A glutamate on one of the target's helices stood out at this site, because it faced both an arginine and an aspartate of the starting binder. The target was a Bet v I/major latex protein domain-containing protein from the Proteaceae, possibly a single domain of it, and the binder was a nanobody. Every structure and binding outcome here came from computation, not experiment.

Target sequence: MAGEVATFEVEIEIKTPVQKFFNIYADHVTLLPQVLPDMFKSTTVVKGDGKSVGSIVDWEYMLEPPTVETARQTIEAIDEENMLLTKRFYGGDLGKKFHTYRATLKAYKKGGKDYVKWSVDIEKTHDEILEPHDYMEFVEKFTKEFDSHLANANIAV

Starting nanobody, numbered sequentially along the chain: QVQLVESGGGLVQAGGSLRLSCAASGRTFSDYSMGWFRQAPGKEREIVGAIRYDGTMSYYADSVRGRVTISRDYAQNTVYLQMNSLKPEDTAVYYCAAAQSKKWSVAISEDEYDYWGQGTQVTVSS

Predicted starting complex, target first:
């Protein structure tokens, strides 16, 4: 229902060590278009350094290539010790679909393996807005592909 | 065809916890997305949450987010609903449901579910 905030979660086993995955994702958002050009056309830091709380980044992303959609991001919280990062997305094409889109990434070890988990709170602008299946699939896909790239490359941080 | 049997319902004090179980019969359990729904007296049945066939993606409705967790056990063909911080408004009949698996997402809408259990009553006293 429009006006209600639902949550979707996805847990992904990664090959990259959790601290490395977290540090690179949190600190180097401008790598995404370079590493995953089929999913991200651009990321542009428009305020701050792009990695501190309050930084603003503009995104051009492709749920269905070659269609480009836009959103603005702000970083709401970072807990480096616990590898937690919360981002809020708004404006652009994304903001036409959602009043609320807040994504939290947590990286952790479980049972001797490395994981990242996304928890995404969403509030649709209207009841007729599609269920967020394409965003759920997008988050899962980009996370797996980014991990694969990091695991197969000698990227110094 | 799959048959679903819910268990674990009962009376619990507000603020308490309860775990519901849904046992599925059939060799194709791992092909289904699973959902929990509830129906309070005088209200329409509503989704509580859902979990994808592979267990790695889940969805939680606003009324319960932060208080419930869905998990599944493939060895026992069982899906669980762990409910914490229960409130009187959580009083309802809870239904387990199964939908043919979707490759990339969970089933969120009631009409996507093909098989339903008989329900288990949860009553939360104040």
């Amino acid at each position: 229902m429009a006006g209600e905030v639902a949550t979707f979660e996805v847990e992904i086993e990664i090959k990259t060590p959790v601290q490395k995955f977290f540090n690179i994702y949190a600190d180097h958002v401008t790598l995404l278009p370079q590493v995953l050009p089929d999913m991200f056309k651009s990321t542009t830091v428009v305020k701050g350094d792009g990695k501190s709380v309050g930084s603003i980044v503009d995104w051009e992303y492709m749920l269905e290539p070659p269609t480009v959609e836009t959103a603005r991001q702000t970083i709401e919280a970072i807990d480096e010790e616990n590898m937690l990062l919360t981002k809020r997305f708004y404006g652009g094409d994304l903001g036409k679909k959602f009043h609320t889109y807040r994504a939290t990434l947590k990286a952790y070890k479980k049972g001797g393996k490395d994981y990242v988990k996304w928890s995404v709170d969403i509030e649709k602008t209207h009841d007729e807005i599609l269920e967020p299946h394409d965003y759920m699939e997008f988050v899962e896909k980009f996370t797996k592909e980014f991990d694969s790239h990091l695991a197969n490359a000698n990227i110094a941080v | 065809q799959v048959q679903l049997v819910e268990s674990g319902g009962g009376l619990v004090q507000a603020g308490g916890s309860l775990r519901l179980s849904c046992a599925a019969s059939g060799r194709t359990f791992s092909d289904y997305s699973m959902g929990w729904f509830r129906q309070a007296p005088g209200k329409e049945r509503e989704i509580v949450g859902a979990i994808r066939y592979d267990g790695t993606m889940s969805y939680y409705a606003d009324s319960v987010r932060g208080r419930v967790t869905i998990s599944r056990d493939y060895a026992q063909n069982t899906v669980y609903l762990q409910m914490n911080s229960l409130k009187p408004e959580d009083t309802a009949v809870y239904y387990c449901a199964a939908a043919q698996s979707k490759k990339w997402s969970v089933a969120i809408s009631e009409d996507e579910y093909d098989y339903w259990g008989q329900g288990t009553q949860v009553t939360v006293s104040s």

That glutamate was Glu140. It lay on a helical surface running from His133 to Lys144, beside a strand running from Ala6 to Ile12. The nanobody's CDR2 and adjoining framework paired with the strand, while CDR3 lay against the helix. Each trial was compared with the parent sequence, meaning the best design so far.

Trial 1 combined R52K and M57S in CDR2 with S105T in CDR3. The binder's Arg52 had formed a salt bridge with the target's Glu140, Met57 had rested against Val10, Met136 and Glu140, and Ser105 had hydrogen-bonded to His133. The variant was predicted to bind far worse, and no reliable pose emerged. Serine may have left a hollow where methionine spanned strand and helix, though any of the three mutations could have contributed.

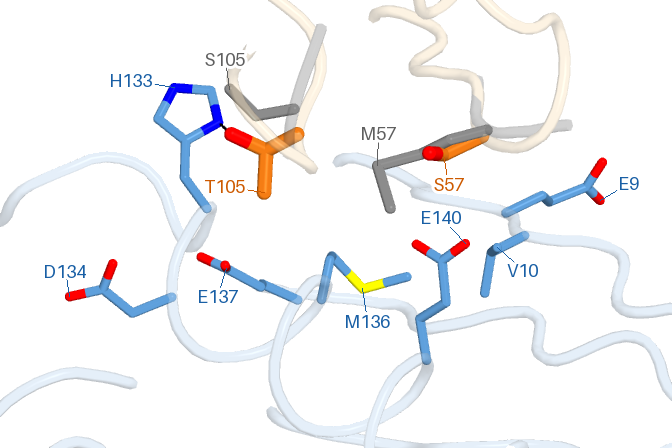
M57S and S105T near the target's Val10, His133, Met136 and Glu140, with old side chains gray, new ones orange and target residues blue. The close-ups each come from a single predicted structure, whose polar contacts are dashed; the text goes by what most predictions agree on, which may be fewer bonds.

In trial 2, R52G, Y59S and S105R replaced the binder's bridge to Glu140, its tyrosine against Ala6 and its serine at His133. The modelled interaction got much weaker, leaving the binder's placement uncertain. Losing a charge pair and an aromatic ring together was a plausible cause.

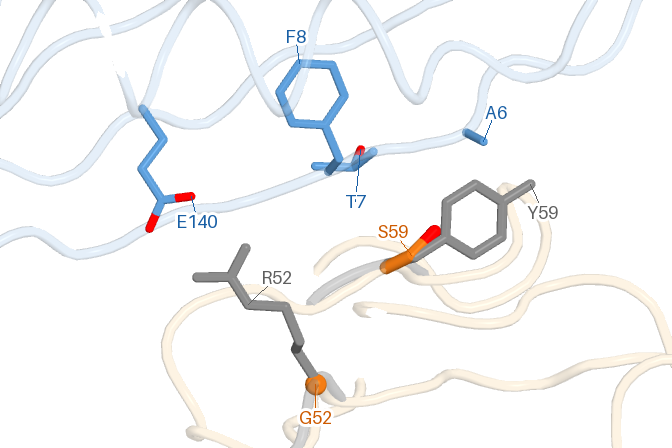
Y59S and R52G laid onto the parent's pose, with the target's Ala6, Phe8 and Glu140.

Trial 3 joined R52K to V106W and I108L. Besides the Glu140 bridge, this involved the binder's Val106, which touched Met136, and Ile108, which touched Glu131 and His133. Predicted binding was far worse, with no dependable model of the complex. Tryptophan may have been too bulky for the valine's place, but it was not tested alone.

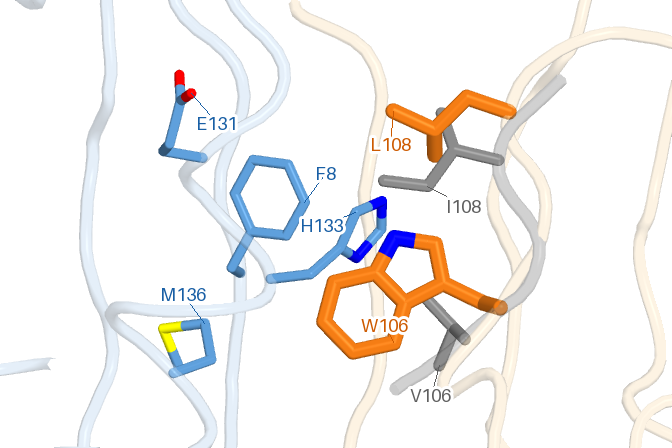
V106W and I108L beside the target's Phe8, Glu131, His133 and Met136.

Trial 4 introduced T56W, S58P and Y59N along CDR2. The backbones of Thr56 and Ser58 had hydrogen-bonded to those of the target's Glu11 and Glu9, and Tyr59 had leaned on Ala6. The modelled interaction became far weaker, and the pose was unresolved. Proline lacks a backbone amide hydrogen and fits poorly within a strand, which made S58P a natural suspect.

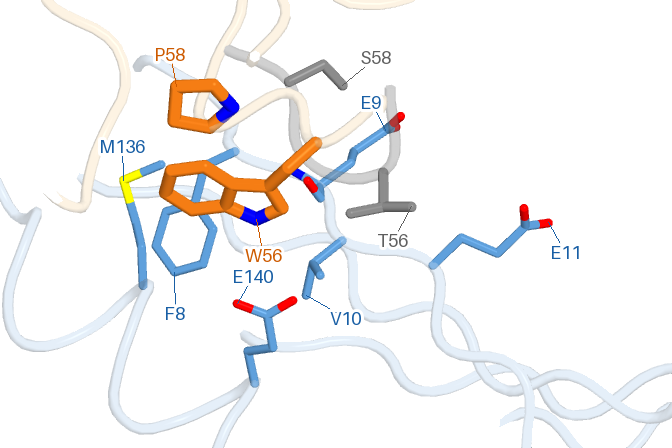
T56W and S58P laid onto the parent's pose, with the target's Glu9, Val10, Glu11 and Glu140.

Trial 5 made a single mutation, S58D, at the serine whose backbone paired with the target's Glu9. This design was predicted to bind far worse and could not be placed with confidence. Aspartate probably brought an unwelcome negative charge alongside Glu9, and its poor strand-forming tendency may also have disturbed the pairing.

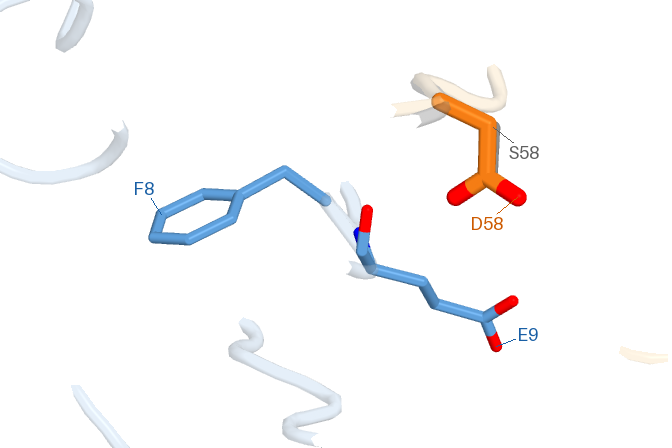
S58D laid onto the parent's pose, beside the target's Phe8 and Glu9.

For trial 6 the mutations were R52Q, W104F and I108N. Arg52 had bridged to the target's Glu140, Trp104 had lain against Glu137, and Ile108 had met Glu131 and His133. The modelled interaction weakened sharply, again without a trustworthy pose. Glutamine removed a positive charge facing an acidic helix, although its share of the loss was unknown.

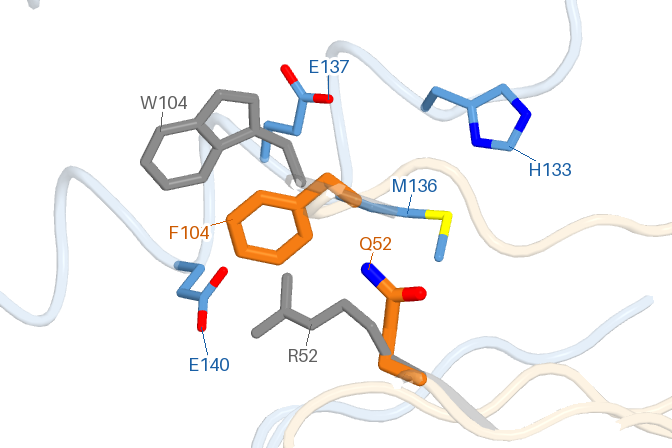
W104F and R52Q laid onto the parent's pose, with the target's His133, Met136, Glu137 and Glu140.

Trial 7 tested T56I, at a residue whose only steady contact had been its backbone hydrogen bond to the target's Glu11. The variant was predicted to bind far better and became the parent sequence. Ile56 kept that bond and also packed against Glu140, a contact that Met57 gave up. Elsewhere, the binder's Tyr59 and Ile108 gained contact with Phe8. Like threonine, isoleucine branches at its beta carbon and suits a strand, but it is larger and wholly nonpolar. It probably preserved the pairing while covering the hydrocarbon stem of Glu140.

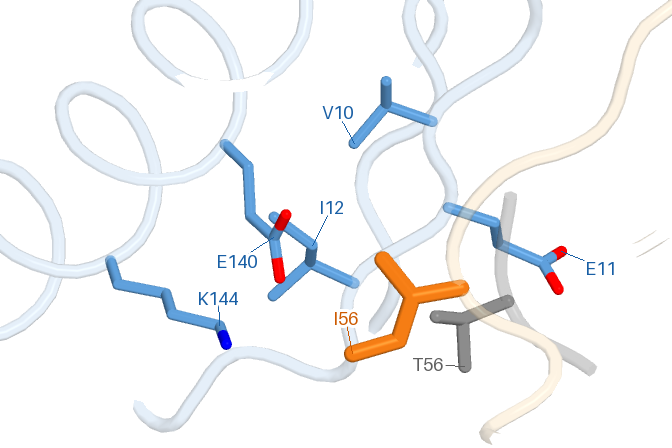
T56I among the target's Val10, Glu11, Ile12, Glu140 and Lys144.

Trial 8 brought R52K, S58T and V106N to the new parent sequence. Arg52 still bridged to the target's Glu140, Ser58 paired with Glu9, and Val106 now rested on Phe8. The modelled interaction got far weaker, with no convincing pose. A polar asparagine may have suited Phe8 poorly, or lysine may have failed to reproduce arginine's reach and hydrogen-bonding geometry.

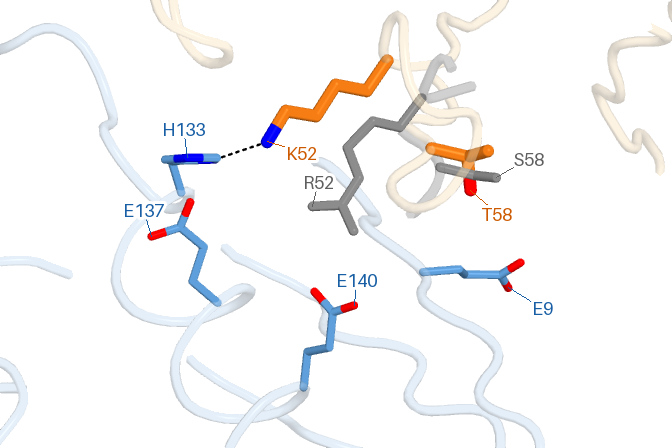
S58T and R52K with the target's Glu9, His133, Glu137 and Glu140.

Trial 9 placed rings at three positions through I56Y, S58H and I108H. Ile56 had contacted the target's Glu11 and Glu140, Ser58 had paired with Glu9, and Ile108 had touched Phe8, Glu131 and His133. The design was predicted to bind much worse, and its position on the target was uncertain. Crowding was possible, but no single ring could be blamed.

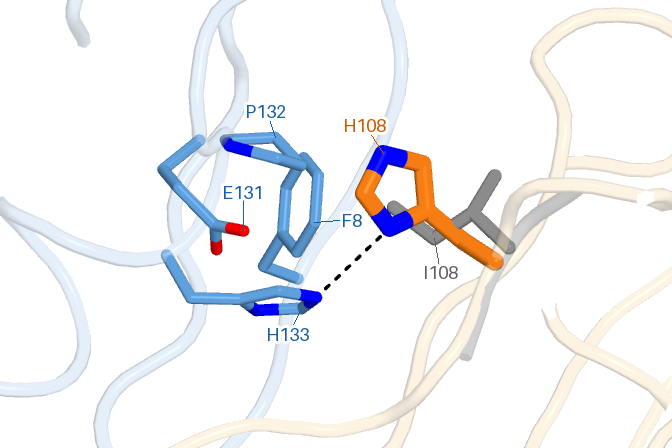
I108H near the target's Phe8, Glu131, Pro132 and His133.

Trial 10 changed CDR3 with S105R, V106L and I108T. Ser105 had hydrogen-bonded to the target's His133, Val106 had sat on Phe8, and Ile108 had reached Phe8, Glu131 and His133. The modelled interaction got stronger, and all three mutations were carried forward. Arg105 formed salt bridges with Asp134 and Glu137. Leu106 packed on Phe8 and hydrogen-bonded to His133 through its backbone, while Thr108 kept Phe8 and His133 but let go of Glu131. The binder's Met57 also gained contact with Glu137. Charge matching and a better-seated loop were both reasonable explanations, and the credit belonged to the set. Since S105R had also appeared in trial 2, that earlier result had evidently depended on its context.

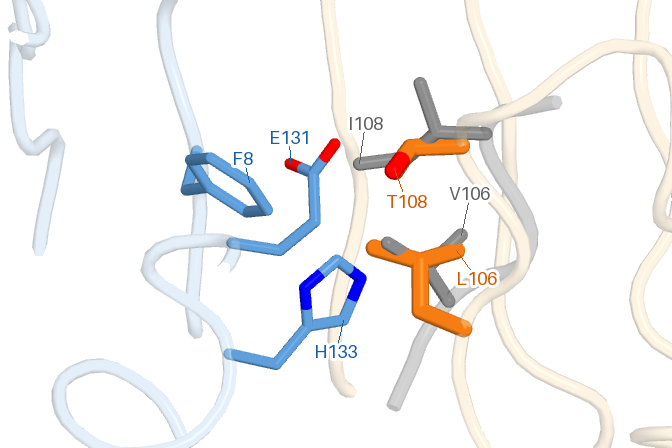
I108T and V106L beside the target's Phe8, Glu131 and His133.

Trial 11 combined Y32F in CDR1 with W104T and S109R in CDR3. In the parent sequence, neither Tyr32 nor Trp104 had a lasting contact with the target, and Ser109 only grazed Glu131. The variant was predicted to bind better and became the next parent sequence. Phe32 and Thr104 also stayed clear of the target, and Arg109 merely brushed Glu131, so the contacts did not explain the gain.

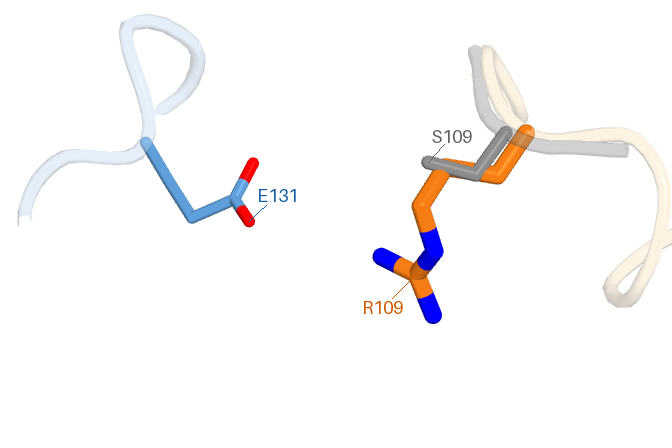
S109R near the target's Glu131.

In trial 12, I56T, S58T and R105T put threonine at three interface positions. Ile56 and Ser58 had paired with the target's strand, Ile56 had also packed on Glu140, and Arg105 had touched His133 and bridged to Asp134 and Glu137. The modelled interaction got weaker. Thr56 and Thr58 retained the backbone bonds, but Thr56 did not reach Glu140 and Thr105 only skimmed Glu137. The binder's Met57 also lost Glu137, and Tyr60 lost its packing on Glu9. With the strand pairing intact, the missing packing and salt bridges were the likely cost.

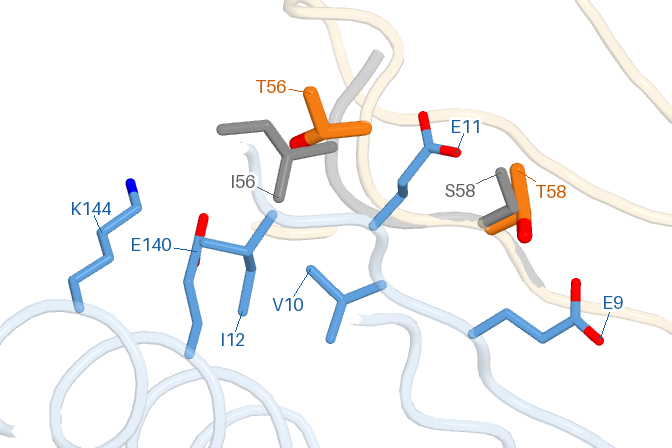
I56T and S58T with the target's Glu9, Val10, Glu11 and Glu140.

Trial 13 made the lone mutation R109K, where the arginine had only a marginal contact with the target's Glu131. Predicted binding stayed about the same, and the parent sequence was kept. Lys109 made no steady contact, which suggested that arginine's light touch had mattered little. Both residues were positive, so the value of the charge itself remained open.

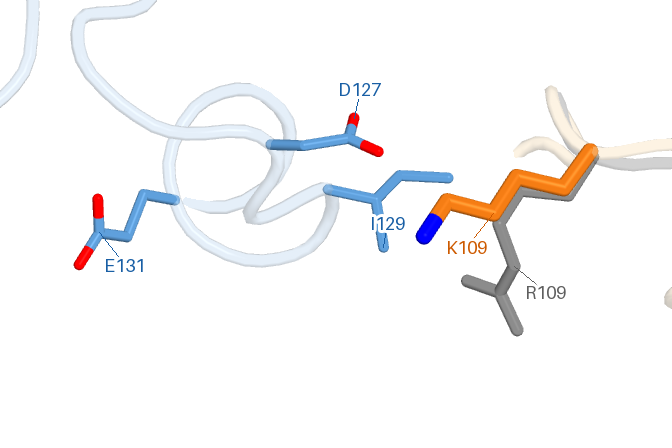
R109K near the target's Asp127, Ile129 and Glu131.

Trial 14 altered CDR2 through R52G, I56L and Y59M. Arg52 had bridged to the target's Glu140, Ile56 had packed on it while pairing with Glu11, and Tyr59 had covered Ala6 and Phe8. The variant was predicted to bind far worse. Met59 kept the tyrosine's partners, but Gly52 touched nothing steadily and Leu56 retained only the backbone bond. The binder's Arg105 picked up a salt bridge to Glu140, Asp54 no longer lay close to that glutamate, and framework contacts with Glu4 and Val5 rearranged. These adjustments apparently could not make up for CDR2 losing its hold on Glu140, though the mutations were not separated.

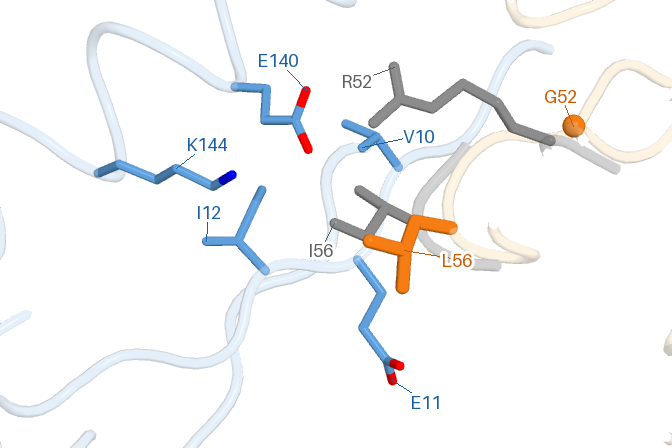
I56L and R52G with the target's Val10, Glu11, Glu140 and Lys144.

Trial 15 tested L106G, at the leucine that packed on the target's Phe8 and hydrogen-bonded to His133 through its backbone. The modelled interaction became weaker. Gly106 kept the hydrogen bond but lost Phe8, and the binder's Met57 lost contact with Val10 and Glu137. This single mutation showed that the side chain mattered in the model, probably by covering the aromatic ring and helping to hold Met57 in place.

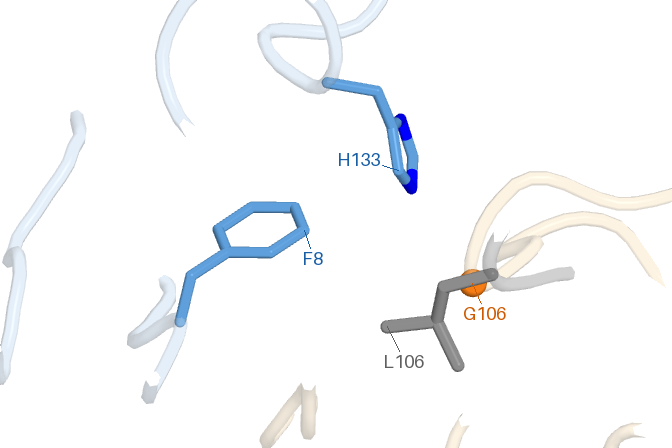
L106G beside the target's Phe8 and His133.

Trial 16 combined M57V, L106Y and T108H. Met57 had nestled against the target's Val10, Met136 and Glu137, while Leu106 and Thr108 had each contacted Phe8 and His133. Predicted binding was far worse, and no reliable pose was found. Valine may have been too short to span strand and helix, and the added rings may have crowded Phe8.

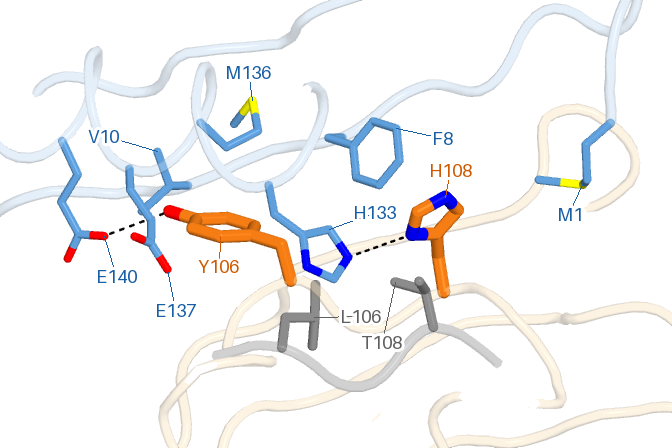
L106Y and T108H with the target's Phe8, Val10, His133 and Met136.

Trial 17 introduced Y53H, I56V and T104G. Tyr53 and Thr104 had no persistent target contacts, whereas Ile56 paired with Glu11 and packed on Glu140. The modelled interaction was essentially unchanged, so the parent sequence stayed. His53 and Gly104 remained out of contact, and Val56 preserved both of isoleucine's interactions. Threonine and leucine had each missed Glu140, which suggested that position 56 favored a side chain both nonpolar and beta-branched.

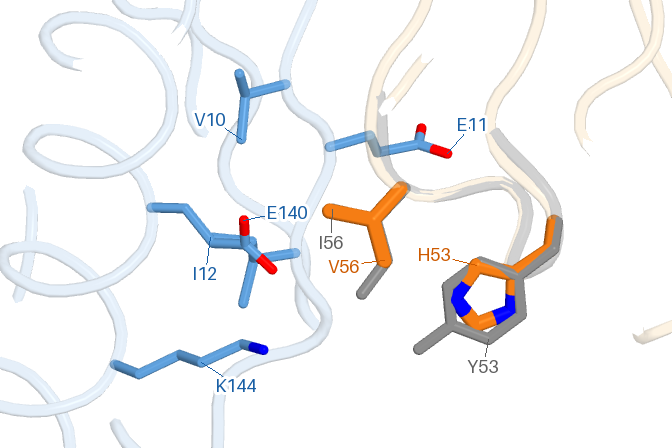
I56V among the target's Val10, Glu11, Ile12, Glu140 and Lys144.

The best design overall came from trial 11 and carried Y32F, T56I, W104T, S105R, V106L, I108T and S109R. It was predicted to bind far better than the starting nanobody, and its interface was modelled with confidence.

Final sequence: QVQLVESGGGLVQAGGSLRLSCAASGRTFSDFSMGWFRQAPGKEREIVGAIRYDGIMSYYADSVRGRVTISRDYAQNTVYLQMNSLKPEDTAVYYCAAAQSKKTRLATREDEYDYWGQGTQVTVSS

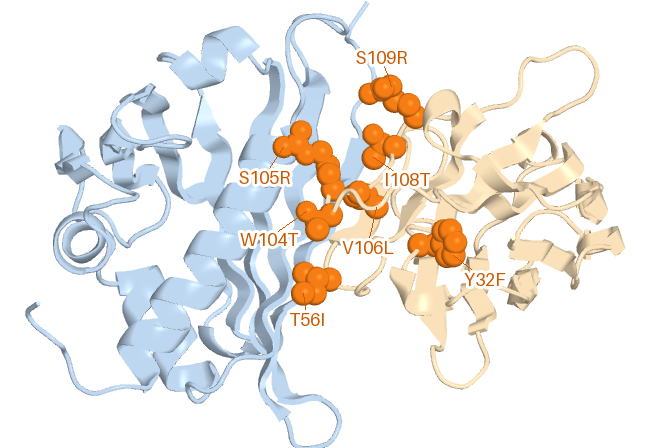
The whole final complex, with the target pale blue, the binder pale orange and the side chains that differ from the start as orange spheres.

Taken together, the predictions favored a binder that paired with the target's strand and packed across to its acidic helix. Binder positions 56, 58 and 60 supplied backbone bonds to Glu11, Glu9 and Thr7, while the framework's Arg65 held Val5 and bridged to Asp121. Position 56 did best with isoleucine, with valine a likely substitute, and position 58 with a small, neutral serine. Met57 spanned strand and helix, and Tyr59, Leu106 and Thr108 gathered around the target's Phe8. Arginine was favored at 52 for Glu140 and at 105 for Asp134 and Glu137, although neither position was tested alone. Positions 53, 104 and 109 appeared more tolerant.

The clearest things to avoid were aspartate at 58 and glycine at 106. Replacing Arg52, shortening Met57, putting proline at 58 or adding rings at 56, 58, 106 or 108 always accompanied much weaker predicted binding, but only in combination with other mutations, so those warnings were less certain.